# Substitutions in an antibody Fv against a Streptomyces isomerase

The target, an isomerase from Streptomyces: MPNLTVDYSEPLAGTFDATALGRDLHIAVEKTVGSSPSACRTHFRRIEQSVIGEGGELGDSTDVAHIEVALFAGRTTEAKAELASAVLALAKERVTALPGRRLRLSVHISELDQATYLTHQA

The starting Fv, with its heavy chain (HC) and light chain (LC) each numbered sequentially: VH: QVQLVQSGAEVKKPGSSVKVSCKASGGTVNYEIASWVRQAPGQGLEYLGYINLYRGKTRYNQKFKGRVTITADKSTSTAYMELSSLRSEDTAVYYCARPYVTNGEYDYYKYWGQGTMVTVSS VL: DVVMTQSPLSLPVTLGQPASISCRSSQSVLDDFGDHWLYWFQQRPGQSPRRLIYKVSNRSSGVPDRFSGSGSGTDFTLKISRVEAEDVGVYYCMQGLSGPATFGQGTKLEIK

A model of the two together, with the target as the first chain:
Amino acid sequence: MPNLTVDYSEPLAGTFDATALGRDLHIAVEKTVGSSPSACRTHFRRIEQSVIGEGGELGDSTDVAHIEVALFAGRTTEAKAELASAVLALAKERVTALPGRRLRLSVHISELDQATYLTHQA
Amino acid sequence: QVQLVQSGAEVKKPGSSVKVSCKASGGTVNYEIASWVRQAPGQGLEYLGYINLYRGKTRYNQKFKGRVTITADKSTSTAYMELSSLRSEDTAVYYCARPYVTNGEYDYYKYWGQGTMVTVSS
Amino acid sequence: DVVMTQSPLSLPVTLGQPASISCRSSQSVLDDFGDHWLYWFQQRPGQSPRRLIYKVSNRSSGVPDRFSGSGSGTDFTLKISRVEAEDVGVYYCMQGLSGPATFGQGTKLEIK
Repeated sequence: MPNLTVDYSEPLAGTFDATALGRDLHIAVEKTVGSSPSACRTHFRRIEQSVIGEGGELGDSTDVAHIEVALFAGRTTEAKAELASAVLALAKERVTALPGRRLRLSVHISELDQATYLTHQA
Repeated sequence: QVQLVQSGAEVKKPGSSVKVSCKASGGTVNYEIASWVRQAPGQGLEYLGYINLYRGKTRYNQKFKGRVTITADKSTSTAYMELSSLRSEDTAVYYCARPYVTNGEYDYYKYWGQGTMVTVSS
Repeated sequence: DVVMTQSPLSLPVTLGQPASISCRSSQSVLDDFGDHWLYWFQQRPGQSPRRLIYKVSNRSSGVPDRFSGSGSGTDFTLKISRVEAEDVGVYYCMQGLSGPATFGQGTKLEIK
């Protein structure tokens, strides 16, 4: 833990370096909230269908990339806001709009209850 | 610059179908949405629908009750609009229009075709 | 669908005088990022529509600076500071926020 997810619209598949982004996201987590990169995991999930905004051709021409960062509780609001800002800056740098399409980026920091987070190594 | 060239004028009988083409040439990737608008003599602009060329996704104005079919051929950068069960009130100039996307913003209908007159005579 | 209402529908103007066209939407065209998705198109006699103004107040390339747009929320205005003979035609507002995109009825501008 931390657990990160990058949800991205299908047209964006293959247009950014997911491995490089994931590694840099783990560094940003370390710099802002102190978690080791070795504890981080980032999953990239391709979104097959979306309804964006109020629909129509504006919505259908819009791609999204949303990054969720799940942490254990206990960090200050200031540290989480700093992390959210760093994550958004990376997303803006690495994910670019496709020609003829819009791109909307978002970031959310969530908290997990440590008592309900279990792991197993095989 | 993108240029949209439409097929020529048509005279049709009530109950038949018409298929109008719109070929894009010049410019780049701003072909992902192709929209169709018509204008009856002395009347305003009426939206018919669009196709998202990337996925072939279509949306239609419900006023046409399934009489409109919009298709595309990505290899030739050509969009098509077919209107079936023609009536005299379908007499109009049919336009194709395409957006322009700059800095991730969707700019409606920078590009317009020259129009295709469709006359439905009884 | 969002209804776009233009006023006036017919606008006779003396050459060299100002003209003003009103457009009202049945709901806000303001998005979450502060952009109003309101557009103005010009259709000269016998021609295809041409985009004049995008997102309320931005002139398209090649549009003379005598054309200006303003407004917010649901009320918008296109102004021509000094009408010229080439400005004859029909002017349409359009909203693009809520699908489907919808046009106003049009305002026919004529020289008296």

Binding has not been measured, and every structure and outcome here is a computed prediction.

## HC Val101Trp

HC Val101, in CDR-H3, rests against target Gly100. Is the Val101Trp mutant predicted to retain less affinity than the baseline, here the starting design?

Result: Yes, far less, and the substitution is dropped. The mutant cannot be placed reliably on the target, so its contacts are unknown. An indole is probably too large for a spot where valine already meets the target's backbone.

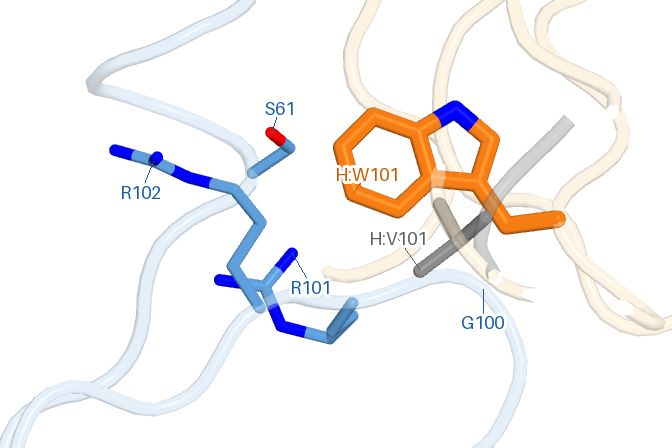
HC Val101Trp laid onto the baseline pose, with the old side chain gray, the new one orange, and target Ser61, Gly100, Arg101 and Arg102 blue. These views use one predicted model apiece and draw its polar contacts as dashes; a bond that most other predictions lack is treated as absent in the text.

## HC Glu105Tyr

HC Glu105, also in CDR-H3, has no consistent partner on the target. Is the Glu105Tyr mutant predicted to bind more tightly than the baseline?

Result: No, much less tightly, and no dependable binding arrangement emerges. Target Arg102 and Arg104 lie nearby, so the glutamate may supply an electrostatic attraction even without a fixed contact.

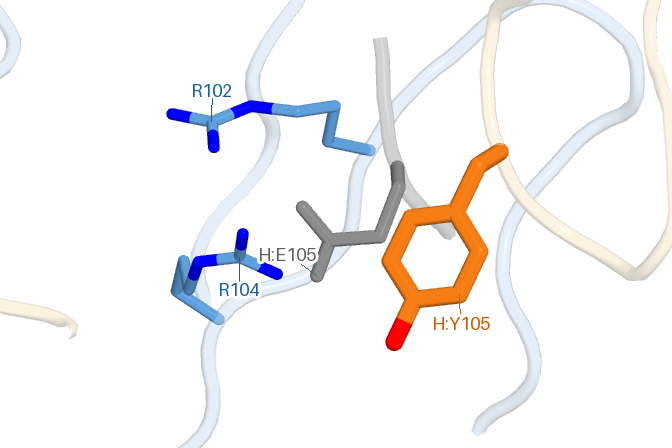
HC Glu105Tyr laid onto the baseline pose, near target Arg102 and Arg104.

## HC Glu105Trp

Tryptophan now replaces the same unpaired glutamate. Would Glu105Trp help or hurt the modelled interaction?

Result: Hurt, badly, and again the complex is too uncertain to interpret. Both aromatic substitutions remove a negative charge and add bulk beside a basic patch, and either change could be responsible. HC Glu105 stays.

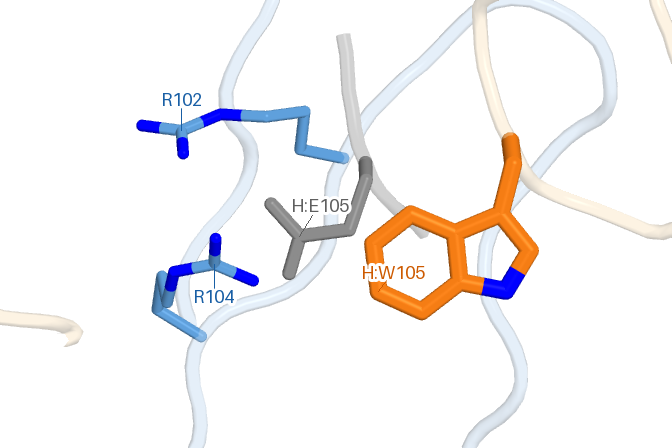
HC Glu105Trp laid onto the baseline pose, near target Arg102 and Arg104.

## HC Tyr31Ser

HC Tyr31, in CDR-H1, makes no lasting contact with the target. Is the Tyr31Ser mutant expected to retain less affinity than the baseline?

Result: No, it is expected to hold more, and it becomes the baseline. The serine grazes target Gly100, and LC Leu97 now leans on target Glu54. Since the serine's own contact is so light, the benefit may come from removing a bulky ring and letting the Fv settle.

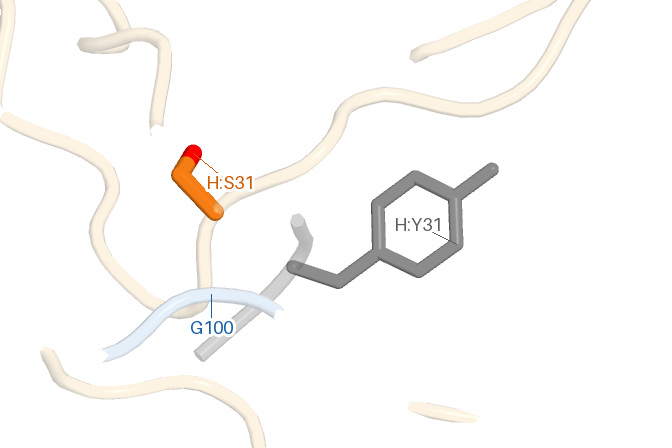
HC Tyr31Ser beside target Gly100.

## HC Glu32Asp

HC Glu32, in CDR-H1, lies along target Arg101 and forms a salt bridge with it. Is the Glu32Asp mutant predicted to bind more tightly than the baseline?

Result: No, less tightly, so glutamate stays. Aspartate keeps the salt bridge but loses the packing, and LC Leu97 leaves target Glu54. The side chain is one methylene shorter with the same charge, which suggests that reach matters here.

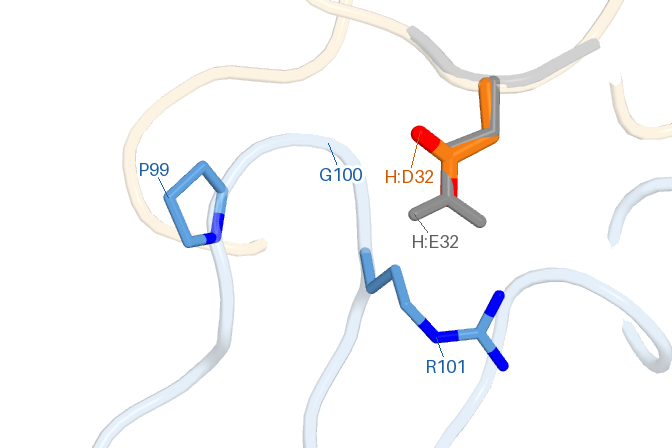
HC Glu32Asp with target Pro99, Gly100 and Arg101.

## LC His36Thr

LC His36, in CDR-L1, does not steadily touch the target. Would His36Thr help or hurt the predicted interaction?

Result: Neither, really, and the baseline stands. Threonine finds no partner either, and neighbouring LC Trp37 loses its contact with target Arg102 at no evident cost. The position appears to lie outside the working interface.

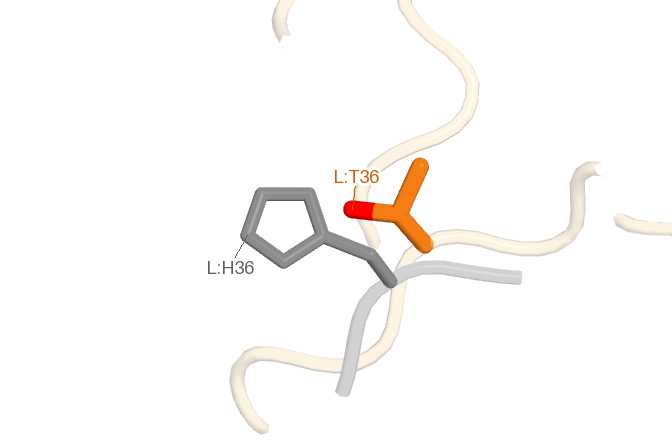
LC His36Thr, with no target residue close enough to be drawn.

## HC Ser31Ile

HC Ser31 only brushes target Gly100. Is the Ser31Ile mutant predicted to retain less affinity than the baseline?

Result: Yes, it retains less in the model, and serine stays. Isoleucine gives up the light contact and makes no other. Like tyrosine, this branched side chain may be too bulky to let CDR-H1 sit close to the target's loop.

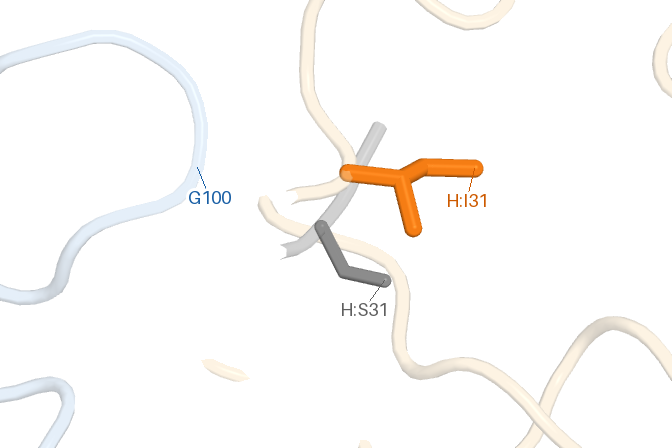
HC Ser31Ile beside target Gly100.

## HC Asn30Leu

HC Asn30, in CDR-H1, skims target Pro99 and Gly100. Is the Asn30Leu mutant expected to bind more tightly than the baseline?

Result: No, about as tightly, and it is not carried forward. Leucine skims only target Gly100. Elsewhere, HC Gly104 gains a backbone hydrogen bond with target Leu103, and HC Glu105 and LC Asp35 form salt bridges with target Arg104. However, HC Tyr106 loses its packing against target Glu57, as does LC Leu97 against target Glu54. The gains and losses may cancel.

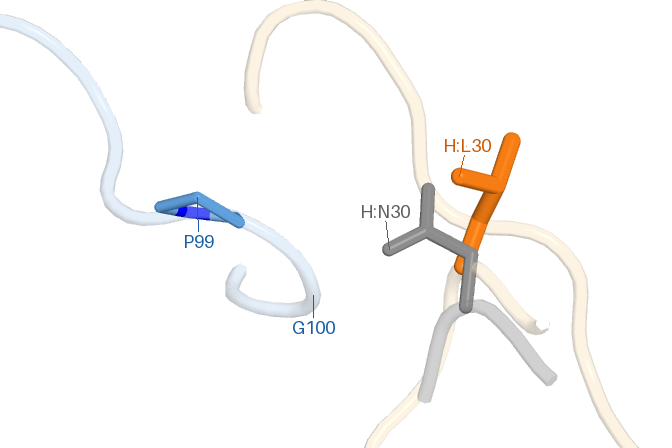
HC Asn30Leu with target Pro99 and Gly100.

## LC Gly96Phe

LC Gly96, in CDR-L3, is just within reach of target Leu58. Would Gly96Phe help or hurt the computed interaction?

Result: Hurt, severely, so glycine stays. The model finds no trustworthy placement for this mutant. A phenyl ring might seem a good partner for leucine, but there is probably no room for one, or the loop may need glycine's flexibility.

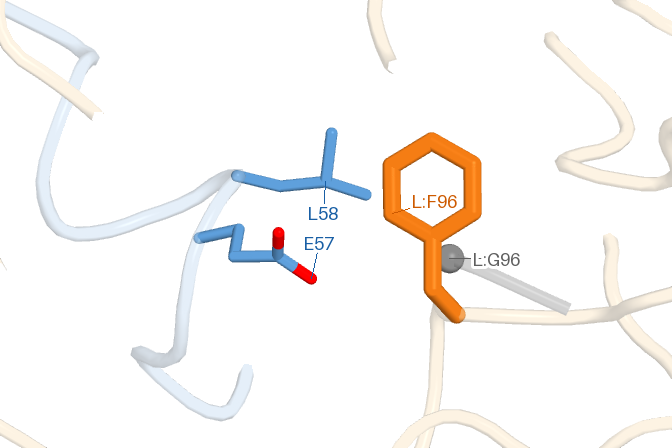
LC Gly96Phe with target Glu57 and Leu58.

## HC Glu32Trp

HC Glu32 holds target Arg101 through both packing and charge. Is the Glu32Trp mutant predicted to retain less affinity than the baseline?

Result: No, about the same, and the baseline is unchanged. The salt bridge goes, but tryptophan lies against target Pro11, Leu98 and Arg101 and hydrogen-bonds to the backbone of target Pro99. HC Asn52 engages target Asp60, while HC Arg55 withdraws from target Pro11 and Arg101. Taken with the aspartate mutant, this suggests that the position needs to pack against the arginine, and that broader contact can stand in for charge.

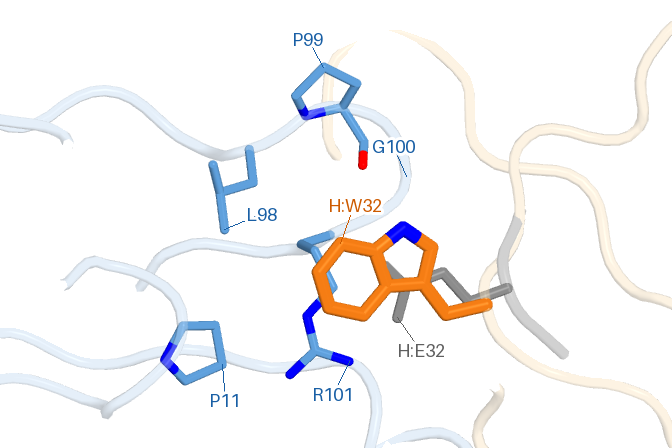
HC Glu32Trp among target Pro11, Leu98, Pro99, Gly100 and Arg101.

## HC Tyr106Phe

HC Tyr106, in CDR-H3, nestles among target Glu57, Leu58, Ser61 and Arg102 and hydrogen-bonds to that glutamate. Is the Tyr106Phe mutant predicted to bind more tightly than the baseline?

Result: Yes, more tightly, and it becomes the baseline. Phenylalanine loses the hydrogen bond but keeps the packing. HC Gly104 pairs backbone to backbone with target Leu103, HC Glu105 forms a salt bridge with target Arg104, and HC Glu32 meets target Gly100, while LC Leu97 leaves target Glu54.

Target Glu57 has other hydrogen-bond donors, so burying this hydroxyl may cost more than its bond returns. The new HC Gly104 and Glu105 contacts are unlikely to be the whole explanation, as they also appear with HC Asn30Leu.

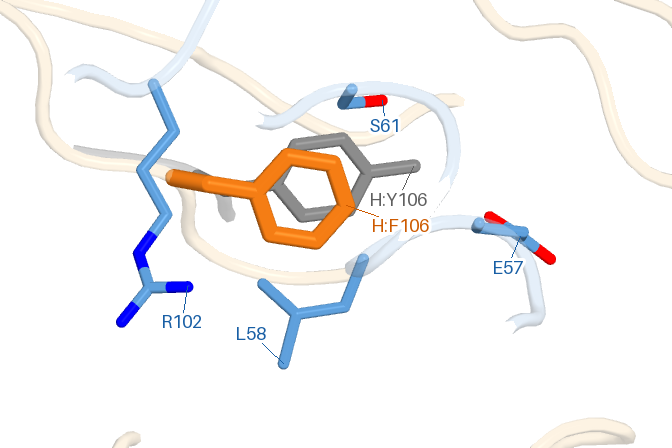
HC Tyr106Phe among target Glu57, Leu58, Ser61 and Arg102.

## HC Pro99Tyr

HC Pro99, near the start of CDR-H3, makes glancing contact with target Glu57. Would Pro99Tyr help or hurt the modelled interaction?

Result: Hurt, by a wide margin, so proline stays. Tyrosine hydrogen-bonds to target Ser61 and the backbone of target Gly100, which also gains packing from HC Asn30. Yet HC Tyr47 loses its hydrogen bond to target Glu57, HC Val101 parts from target Arg101, and HC Glu32 from target Gly100. Proline probably sets a loop shape worth more than the added bonds.

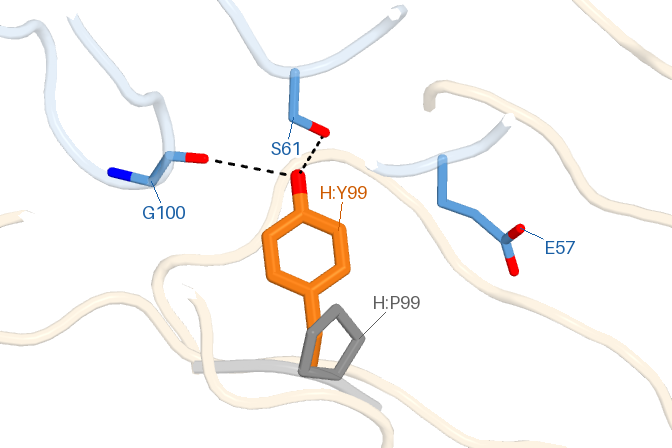
HC Pro99Tyr with target Glu57, Ser61 and Gly100.

## LC Gly99Tyr

LC Gly99, in CDR-L3, shares a main-chain hydrogen bond with target Glu54. Is the Gly99Tyr mutant expected to retain less affinity than the baseline?

Result: No, it is expected to hold more, and it becomes the baseline. Its backbone still bonds to target Glu54, and the tyrosine now covers target Gly56. HC Arg59 gains a hydrogen bond to the backbone of target Glu54, and LC Asp35 a salt bridge with target Arg102. In exchange, LC Gln27 releases target Glu54, and packing is lost between HC Glu32 and target Gly100 and between HC Tyr109 and target Glu57. The exposed backbone of a target glycine plausibly offers a good flat surface for a ring.

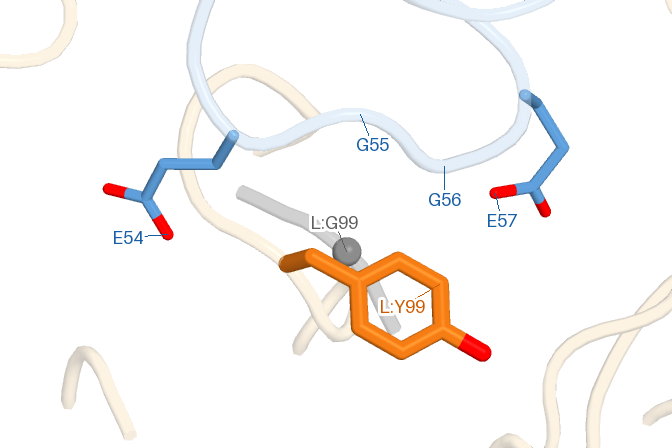
LC Gly99Tyr along target Glu54, Gly55, Gly56 and Glu57.

## HC Ser31Asp

HC Ser31 still makes its faint contact with target Gly100. Is the Ser31Asp mutant predicted to bind more tightly than the baseline?

Result: No, far less tightly, and serine is kept. Aspartate has no stable partner. HC Asn52 and Arg55 gain polar contacts with target Asp60, but HC Lys57 stops packing against it, and HC Glu32 and Arg55 stop packing against target Arg101. An extra negative charge beside HC Glu32 may unsettle this edge. All the residues tried here fit a preference for something small and uncharged.

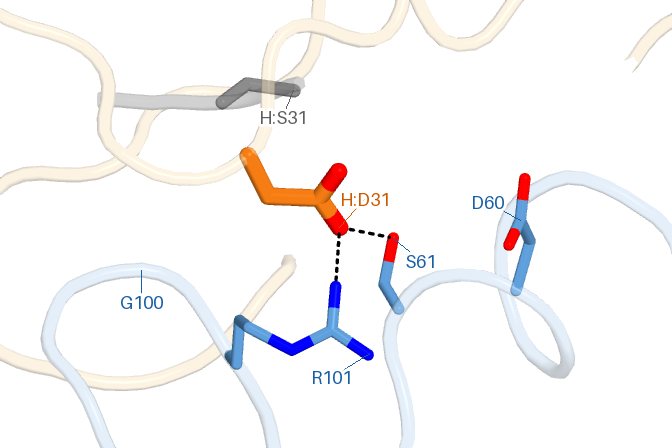
HC Ser31Asp, with the baseline laid onto the mutant's pose, near target Asp60, Ser61, Gly100 and Arg101.

## LC Trp37Glu

LC Trp37, in CDR-L1, presses against target Leu58 and Arg102. Would Trp37Glu help or hurt the predicted interaction?

Result: Neither, really, and the baseline stands. Glutamate keeps only the contact with target Leu58, while the HC Gly104 backbone gains a hydrogen bond to target Arg104. As with LC His36Thr, the indole's contact with target Arg102 seems dispensable.

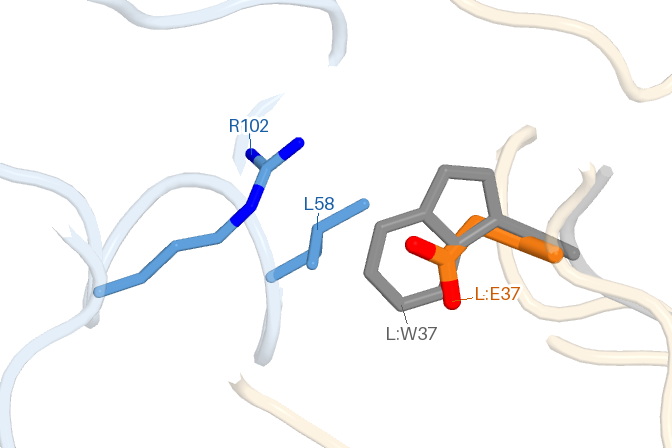
LC Trp37Glu with target Leu58 and Arg102.

## HC Tyr109His

HC Tyr109, in CDR-H3, hydrogen-bonds to target Glu57. Is the Tyr109His mutant predicted to retain less affinity than the baseline?

Result: No, about the same, and it is not adopted. Histidine makes no regular contact with the target. The lost bond may matter little because HC Ser35 and Tyr47 still bond to the same glutamate.

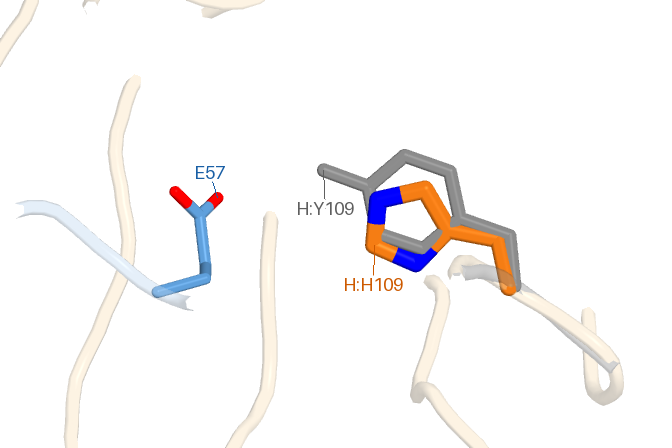
HC Tyr109His near target Glu57.

## HC Tyr50Lys

HC Tyr50, in CDR-H2, lies across target Gly56, Glu57 and Asp60, hydrogen-bonding to the glycine's backbone and to the aspartate. Is the Tyr50Lys mutant expected to bind more tightly than the baseline?

Result: No, much less tightly, so tyrosine stays. Lysine still touches target Gly56 and Glu57 and forms a salt bridge with target Asp60, but it loses the backbone bond and the packing against the aspartate. Among other shifts, LC Asp35 and Trp37 both let go of target Arg102. A flexible charged chain is apparently a poor replacement for a rigid ring with a well-placed hydroxyl.

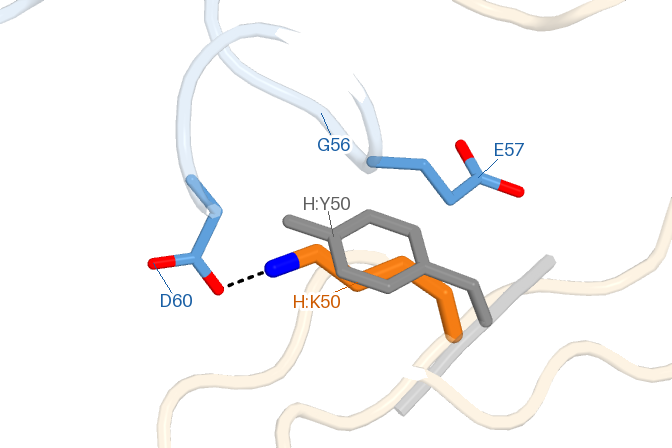
HC Tyr50Lys with target Gly56, Glu57 and Asp60.

## HC Tyr31Ser + HC Tyr106Phe + LC Gly99Tyr

The best design of the series carries these three substitutions. It is predicted to bind far better than the starting Fv, and its interface is modelled with confidence.

Its sequence: VH: QVQLVQSGAEVKKPGSSVKVSCKASGGTVNSEIASWVRQAPGQGLEYLGYINLYRGKTRYNQKFKGRVTITADKSTSTAYMELSSLRSEDTAVYYCARPYVTNGEFDYYKYWGQGTMVTVSS VL: DVVMTQSPLSLPVTLGQPASISCRSSQSVLDDFGDHWLYWFQQRPGQSPRRLIYKVSNRSSGVPDRFSGSGSGTDFTLKISRVEAEDVGVYYCMQGLSYPATFGQGTKLEIK

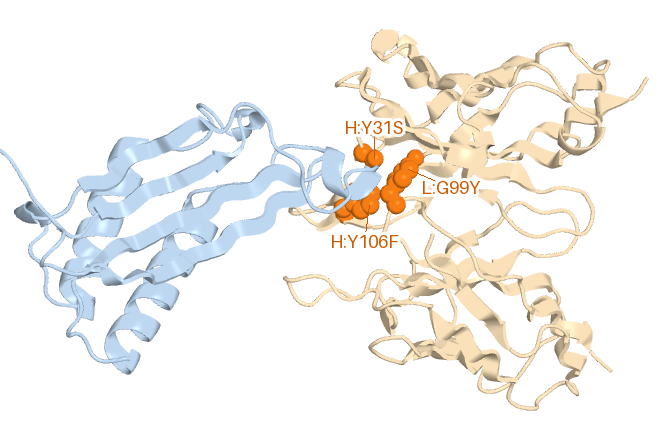
The whole final complex, with the target pale blue, the Fv pale orange and the side chains that differ from the start as orange spheres.

## What this target wants from a binder

The predictions favor a binder that surrounds target Glu57 and its neighbours with aromatic rings and hydroxyls. HC Ile33, Tyr47, Tyr50, Phe106 and Tyr108 enclose that glutamate, while HC Ser35, Tyr47 and Tyr109 hydrogen-bond to it, though the last bond appears expendable. Phenylalanine is preferred to tyrosine at HC 106, and tyrosines at HC 50 and LC 99 suit the backbone around target Gly56.

Around this core, the modelled interface pairs opposite charges: HC Lys57 with target Asp60, and HC Glu105, LC Asp31 and LC Asp35 with the patch formed by target Arg102 and Arg104. HC 32 does best with a side chain long enough to pack against target Arg101, and HC 31 with a small, neutral one.

The predictions disfavor aromatic replacements for HC Pro99, HC Val101, HC Glu105 and LC Gly96, bulk or negative charge at HC 31, and lysine at HC 50. HC 30, LC 36 and LC 37 tolerate the substitutions tried without benefiting from them. Overall, they favor preserving close fit over adding a hydrogen bond or salt bridge at its expense.